The binder covers a mostly helical surface of the phage gp6-like head-tail connector protein, where nonpolar and aromatic side chains are bordered by several acidic ones.

Target sequence: MGMTSLSNVKTQLRLEEDFTEHDDFIESLIDAAQRSIERTYYCVLVDSQEALEKLPEGVRGFLIEPDTQLAARMMVAQWYLNPKGTSPDGDTPAQLGVEYLLFPLMEHTV

Starting minibinder, 78 residues: PHFKKPTVEALAEAKRQAWREIKEAGGSHKDFLKRFFKIFREFRKQALARGLSPEEAVRIFRRAAAITMQEYLEEAAQ

A model of the two together, with the target as the first chain:
């Protein structure tokens, strides 16, 4: 029940399905991507409308959809392929693309 | 930009046009992101003025961003 599946990430990374040596690491990166989004945007990501409706009052919830799924895959790929790309400054094309996708989750005023 | 209707397609086209203009001017992805933030704020303002809820405006914007990012990634993969 995560942002994306291990299989989808492996496909994007062009890893064979039977190459399982990094599976646990990739799964940890998928989880980290969700936590990073939730911390950065002060929200909770859920995978169903039912779960969204069960969130407590005052909790900012967003349904996991193609935008957050794509952002998560981009984050995982960036971390997996580019250890130096864990830089916090966010100047890489991949990080700018993630910001582009997740910008609508920011708390906005009129 | 002015939006005739606050729709996914209107936003997607505004993003595509902004990207073309920034790229032709030699601008960076940061320049585009700044321009996109302005497009979002203007879209939200116009959508709310026409009676859409903040939640509806966010849903439209999320969908447009996903579509245009997917298009960009497909272009980059050729």
């Amino acid at each position: 029940m995560g942002m994306t599946s291990l299989s989808n990430v492996k496909t994007q990374l062009r890893l064979e399905e039977d190459f399982t040596e990094h599976d646990d690491f990739i799964e940890s990166l998928i989880d980290a991507a969700q936590r990073s989004i939730e911390r950065t945007y002060y929200c909770v990501l859920v995978d169903s409308q039912e779960a969204l409706e069960k969130l407590p009052e005052g909790v900012r919830g967003f349904l996991i959809e193609p935008d957050t799924q794509l952002a998560a895959r981009m984050m995982v790929a960036q971390w997996y392929l580019n250890p130096k790309g864990t830089s916090p400054d966010g100047d890489t094309p991949a990080q700018l693309g993630v910001e582009y996708l997740l910008f609508p989750l920011m708390e906005h005023t009129v | 930009p002015h939006f005739k209707k606050p729709t996914v397609e209107a936003l997607a086209e505004a993003k595509r046009q902004a990207w073309r203009e920034i790229k032709e001017a030699g601008g960076s992805h940061k320049d585009f992101l700044k321009r996109f933030f302005k497009i979002f704020r203007e879209f939200r303002k116009q959508a709310l003025a026409r009676g859409l809820s903040p939640e509806e405006a966010v849903r439209i914007f999320r969908r447009a961003a996903a579509i245009t990012m997917q298009e960009y990634l497909e272009e980059a993969a050729q």

All structures here are models, and every effect on binding is a computed estimate that has not been tested by experiment. Substitutions are always in the binder, and each mutant is compared with the template, meaning the best design so far.

## Mutant 1

What does H29L do in binder helix 2?

Prediction: It ranks better and becomes the template. Histidine contacts target Leu96, whereas leucine reaches both Leu96 and Pro93. An aliphatic side chain probably suits this nonpolar patch better than a polar ring.

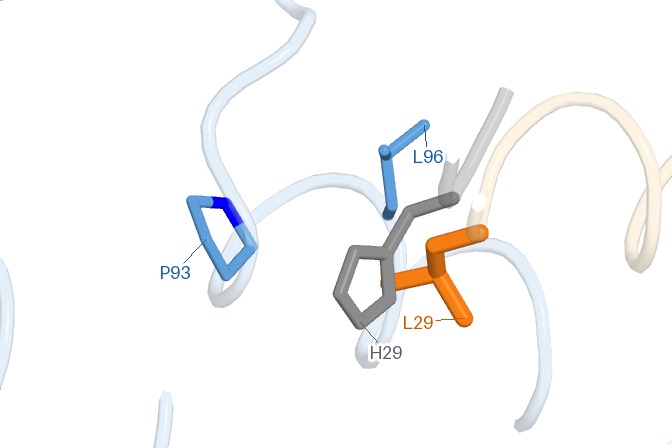
H29L beside target Pro93 and Leu96, with the old side chain gray, the new one orange and target residues blue. In every panel, a dashed line is a polar contact in that particular model; only those that persist from model to model count as bonds in the text.

## Mutant 2

How does F61M in helix 3 compare?

Prediction: Predicted binding is stronger, and the substitution is carried forward. Both side chains rest against target Pro104, while binder Phe40 loses its contact with target His108. Flexible methionine may fit more easily, but the contacts do not explain the gain.

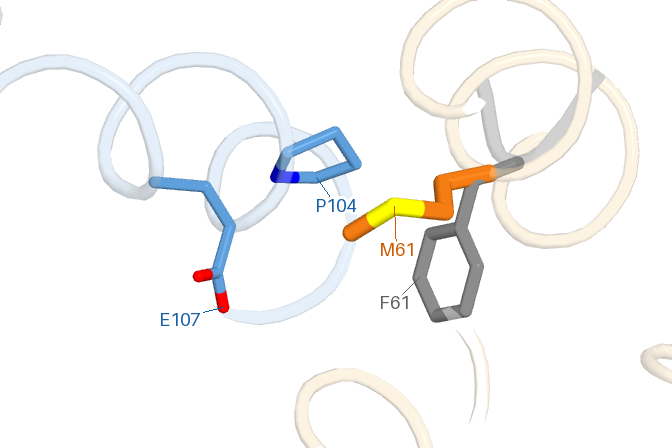
F61M near target Pro104 and Glu107.

## Mutant 3

What happens with the same exchange in helix 2, F40M?

Prediction: The rank is about the same, so the template stays. Methionine keeps the contacts with target Phe103 and Pro104 and adds Tyr100. That tyrosine gains a hydrogen bond from binder Lys15 but loses contact with binder Phe32, so the changes may offset one another.

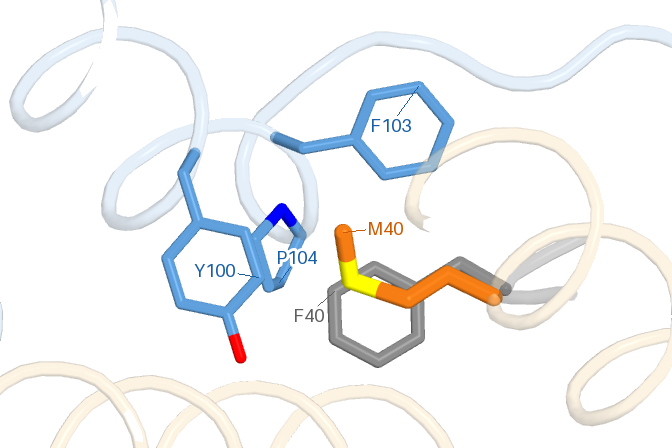
F40M with target Tyr100, Phe103 and Pro104.

## Mutant 4

L33W puts a large aromatic ring on helix 2. What follows?

Prediction: The modelled interaction is essentially unchanged, and leucine stays. Tryptophan retains target Leu96 and Tyr100, adds Gly97 and donates a hydrogen bond to the Leu96 backbone, while binder Phe32 parts from Tyr100. Extra contacts need not bring a net gain.

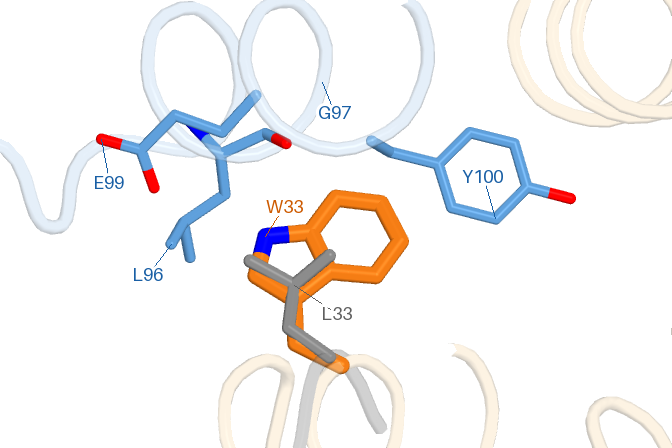
L33W among target Leu96, Gly97, Glu99 and Tyr100.

## Mutant 5

What is the effect of A65G, which removes a methyl group from helix 3?

Prediction: It is level with the template by the score and is not kept. Alanine only grazes target Tyr100 and Leu101, as does glycine, so there seems to be little to lose.

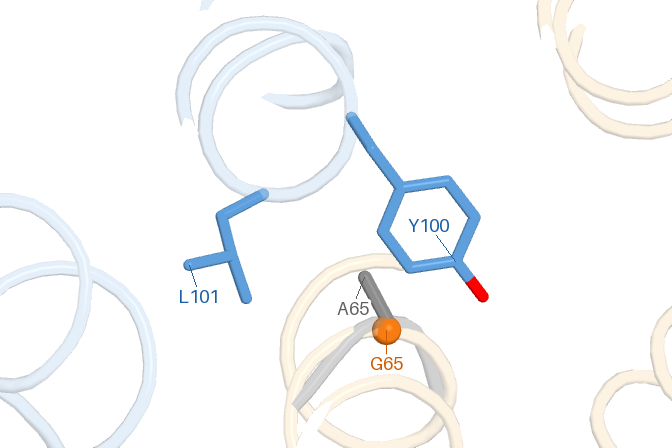
A65G beside target Tyr100 and Leu101.

## Mutant 6

How does F40K+V58E, placing charges on helices 2 and 3, fare?

Prediction: It ranks far worse. In the template, binder Phe40 lies against target Phe103 and Pro104, and binder Val58 lightly brushes target Phe62 and Pro104. The mutant cannot be placed reliably on the target, so its contacts are unknown. Burying charge against this nonpolar surface is a plausible cost, though neither substitution is tested alone.

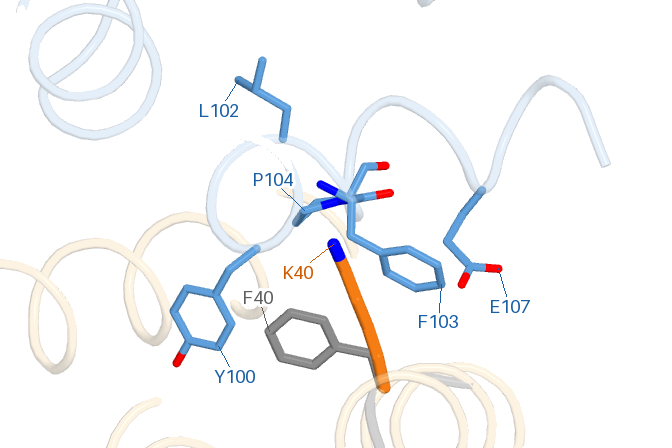
F40K, overlaid on the template's pose, near target Tyr100, Phe103 and Pro104.

## Mutant 7

What does L29Y do in helix 2?

Prediction: Predicted binding is weaker. Tyrosine holds on to target Leu96 but gives up Pro93, as with the original histidine. A flat, partly polar ring seems less able than leucine to cover both.

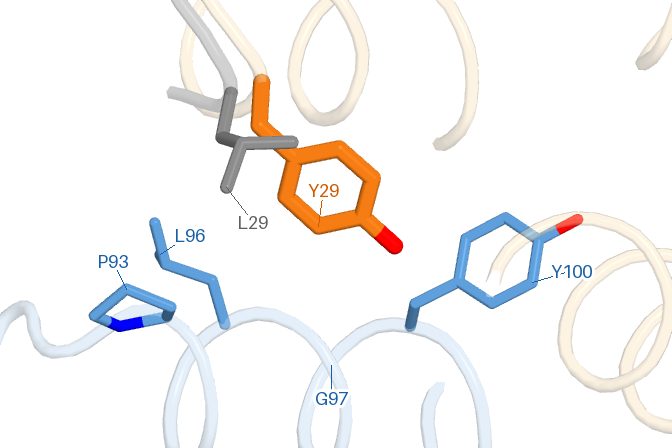
L29Y with target Pro93, Leu96, Gly97 and Tyr100.

## Mutant 8

Where does K15W+A66N, in helices 1 and 3, stand?

Prediction: It is far inferior by the score. Lysine lies against target Tyr100, which tryptophan hardly reaches. Asparagine keeps alanine's contacts with target Pro66 and Asp67, but binder Met69 loses target Leu70. A larger, polar residue at binder position 66 may disturb the seating of helix 3, although the tryptophan could also be responsible.

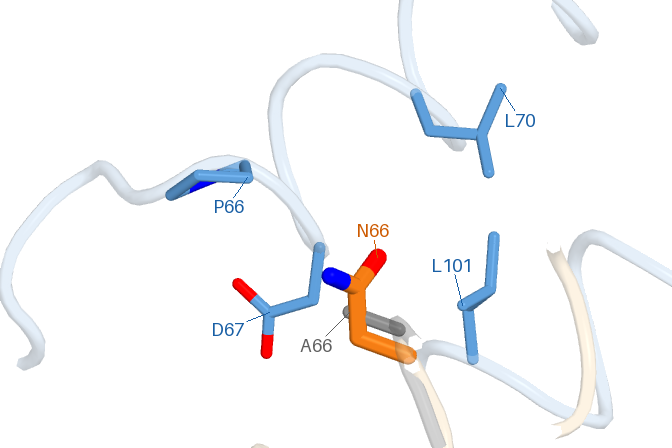
A66N near target Pro66, Asp67, Leu70 and Leu101.

## Mutant 9

M69L exchanges one nonpolar residue for another in helix 3. What is the result?

Prediction: The modelled interaction gets weaker. Leucine keeps target Leu70, Tyr100 and Leu101 but misses Gly97. Binder Arg62 and Ala66 also lose packing against target Asp67, and binder Leu73 against target Leu70. Methionine's longer, unbranched chain may let the whole helix settle more closely.

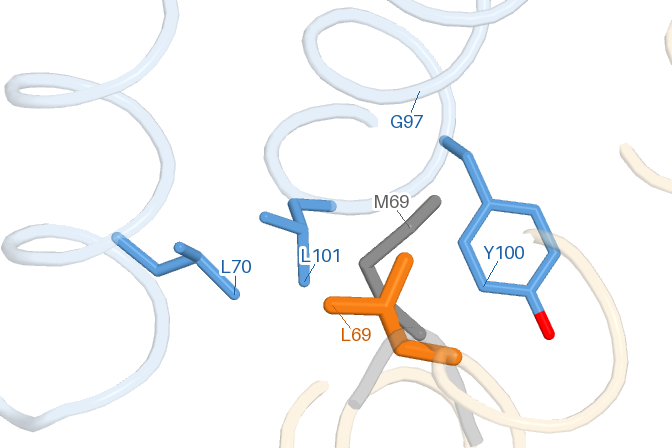
M69L among target Leu70, Gly97, Tyr100 and Leu101.

## Mutant 10

What comes of L33V+F36G, which shrinks two side chains on helix 2?

Prediction: Predicted binding is far stronger, and both substitutions enter the template. Valine keeps leucine's contacts with target Leu96 and Tyr100, while glycine gives up most of phenylalanine's contact with Tyr100. On helix 3, binder Met61, Ala65 and Leu73 gain contacts with target Phe103, Leu101 and Met74, respectively. Less bulk around Tyr100 may let the binder sit more snugly, but the credit belongs to the pair.

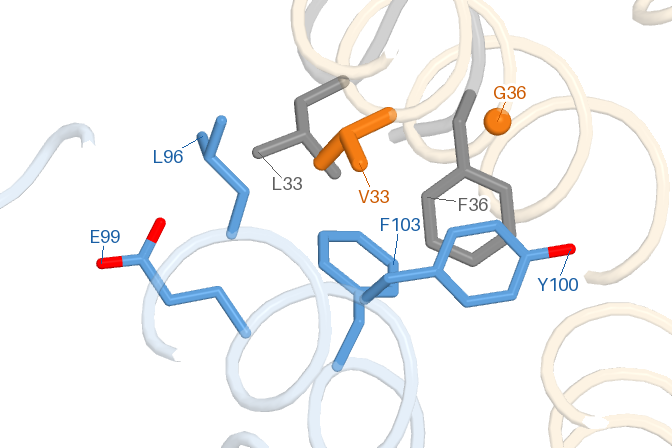
L33V+F36G with target Leu96, Glu99, Tyr100 and Phe103.

## Mutant 11

How does K15T in helix 1 compare?

Prediction: It ranks about equally, and lysine stays. The shorter threonine scarcely meets target Tyr100, while binder Phe40 trades target Pro104 for that tyrosine. Lysine's contact with the ring appears dispensable.

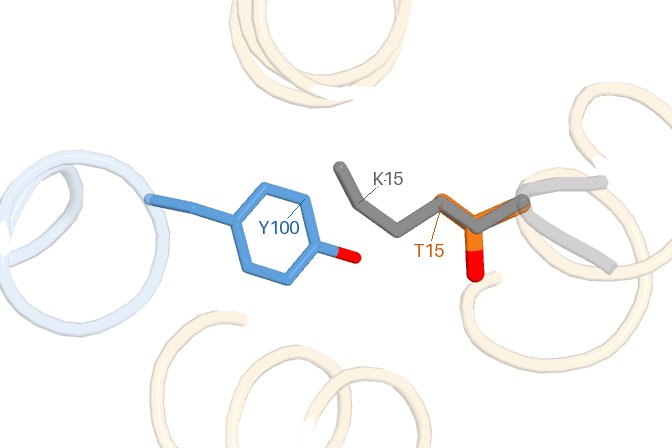
K15T beside target Tyr100.

## Mutant 12

What happens when K30A removes a positive charge from helix 2?

Prediction: Predicted binding hardly changes, and the template stands. Alanine loses lysine's salt bridge to target Asp91 and most of its contact with Leu96. The bridge may be worth little because water competes for both charges.

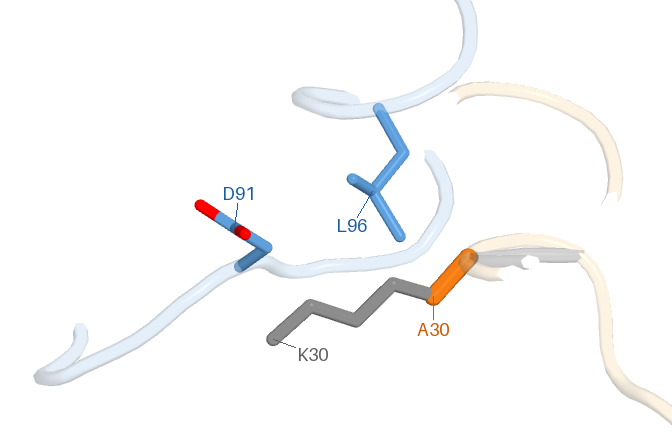
K30A near target Asp91 and Leu96.

## Mutant 13

What does V58L, a longer side chain on helix 3, do?

Prediction: It is comparable by the score and is not adopted. Leucine makes fuller contact than valine with target Phe62 and Pro104, but binder Met61 loses target Phe103. One contact may be gained at the expense of another.

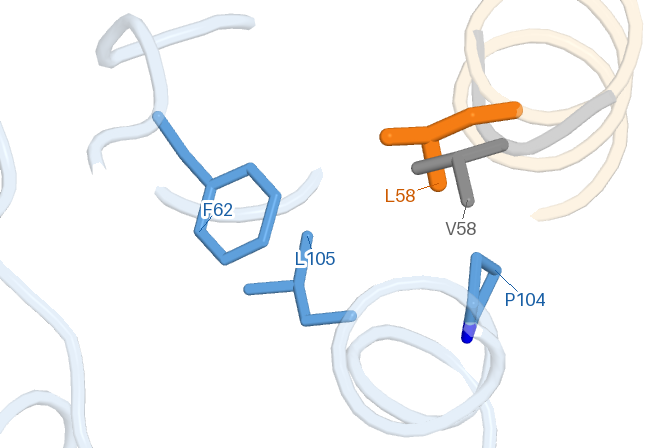
V58L with target Phe62, Pro104 and Leu105.

## Mutant 14

How does L29M in helix 2 fare?

Prediction: The modelled interaction holds steady, and leucine remains. Methionine also covers target Pro93 and Leu96, supporting the idea that this position favors an aliphatic chain that reaches both.

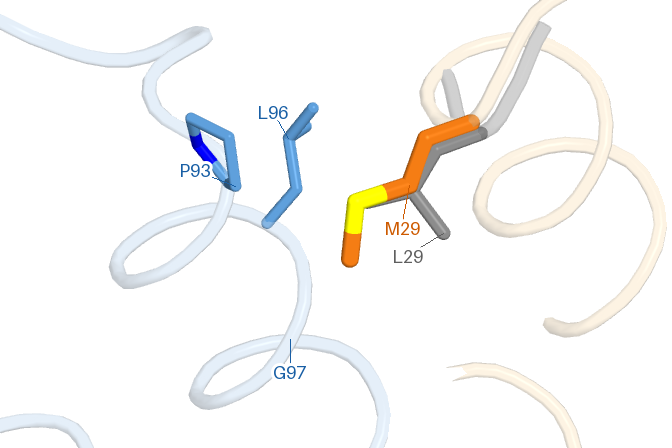
L29M beside target Pro93, Leu96 and Gly97.

## Mutant 15

R44L replaces a charged residue on helix 2 with a nonpolar one. What follows?

Prediction: The rank barely moves, so arginine stays. Either side chain contacts target His108, suggesting that the charge matters little here.

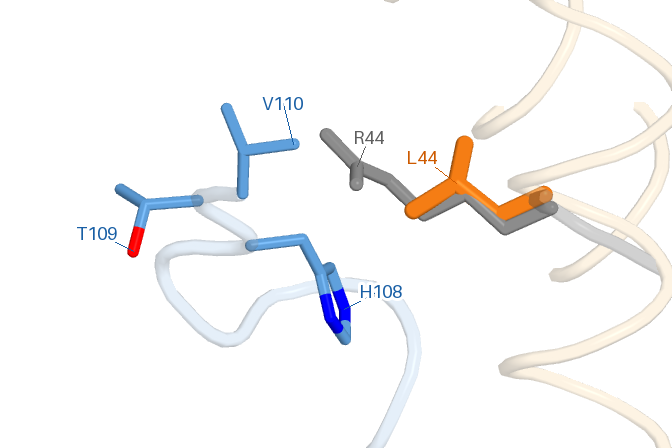
R44L near target His108, Thr109 and Val110.

## Mutant 16

What is the effect of G36P in helix 2?

Prediction: The modelled interaction gets far weaker. Proline makes more contact with target Tyr100 than glycine does, but binder Met61 and Ala65 lose target Phe103 and Leu101, respectively. Proline lacks the backbone NH needed for a helical hydrogen bond, so it may distort the helix as well as refill the space beside Tyr100.

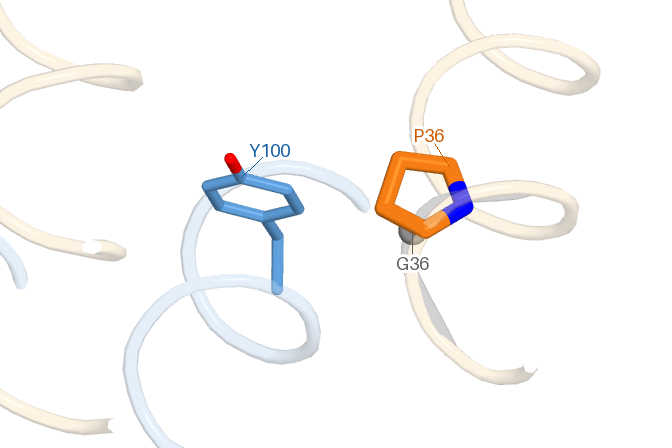
G36P beside target Tyr100.

## Mutant 17

Where does V33E in helix 2 stand?

Prediction: It is inferior by the score. Glutamate keeps target Leu96, loses Tyr100 and sits close to the target's negatively charged Glu99. Binder Lys30, Met61 and Ala65 each lose a contact too. Charge repulsion and poorer nonpolar packing are likely causes.

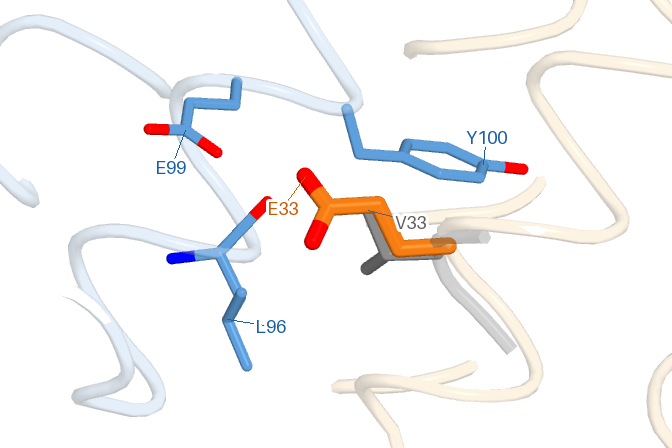
V33E with target Leu96, Glu99 and Tyr100.

## The resulting design

The best design overall is mutant 10, which carries H29L+L33V+F36G+F61M. It ranks far better than the start, and its interface is modelled with confidence.

Final sequence: PHFKKPTVEALAEAKRQAWREIKEAGGSLKDFVKRGFKIFREFRKQALARGLSPEEAVRIMRRAAAITMQEYLEEAAQ

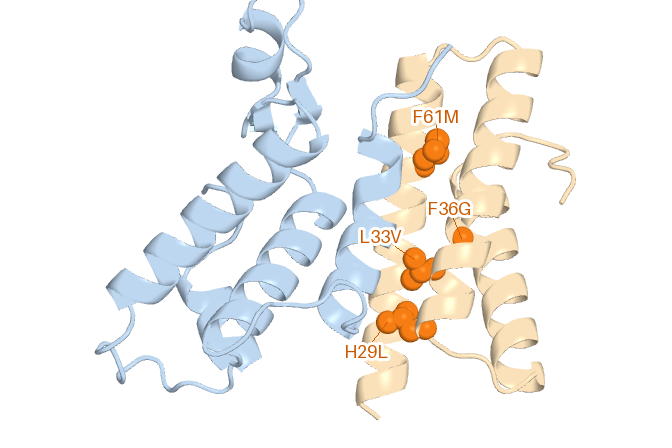
The final complex, with the target pale blue, the binder pale orange and the side chains changed by H29L+L33V+F36G+F61M as orange spheres.

## What this target wants

The predictions favor a largely nonpolar face on binder helices 2 and 3, fitted around target Tyr100. On helix 2, they favor leucine or methionine at position 29 to span target Pro93 and Leu96, and phenylalanine or methionine at 40 against target Phe103 and Pro104. Valine at 33 paired with glycine at 36 gives the largest gain, probably by leaving room for Tyr100.

On helix 3, methionine is preferred to phenylalanine at 61 and to leucine at 69. Binder Arg62 forms a salt bridge with target Asp67, and binder Thr68 a hydrogen bond with target Tyr100, though neither position is varied. Binder positions 15, 30, 44, 58 and 65 each tolerate the single substitution tried there.

The predictions disfavor histidine or tyrosine at binder position 29, a negative charge at 33 and proline at 36. They also disfavor two combinations: charges at 40 and 58, and tryptophan at 15 with asparagine at 66.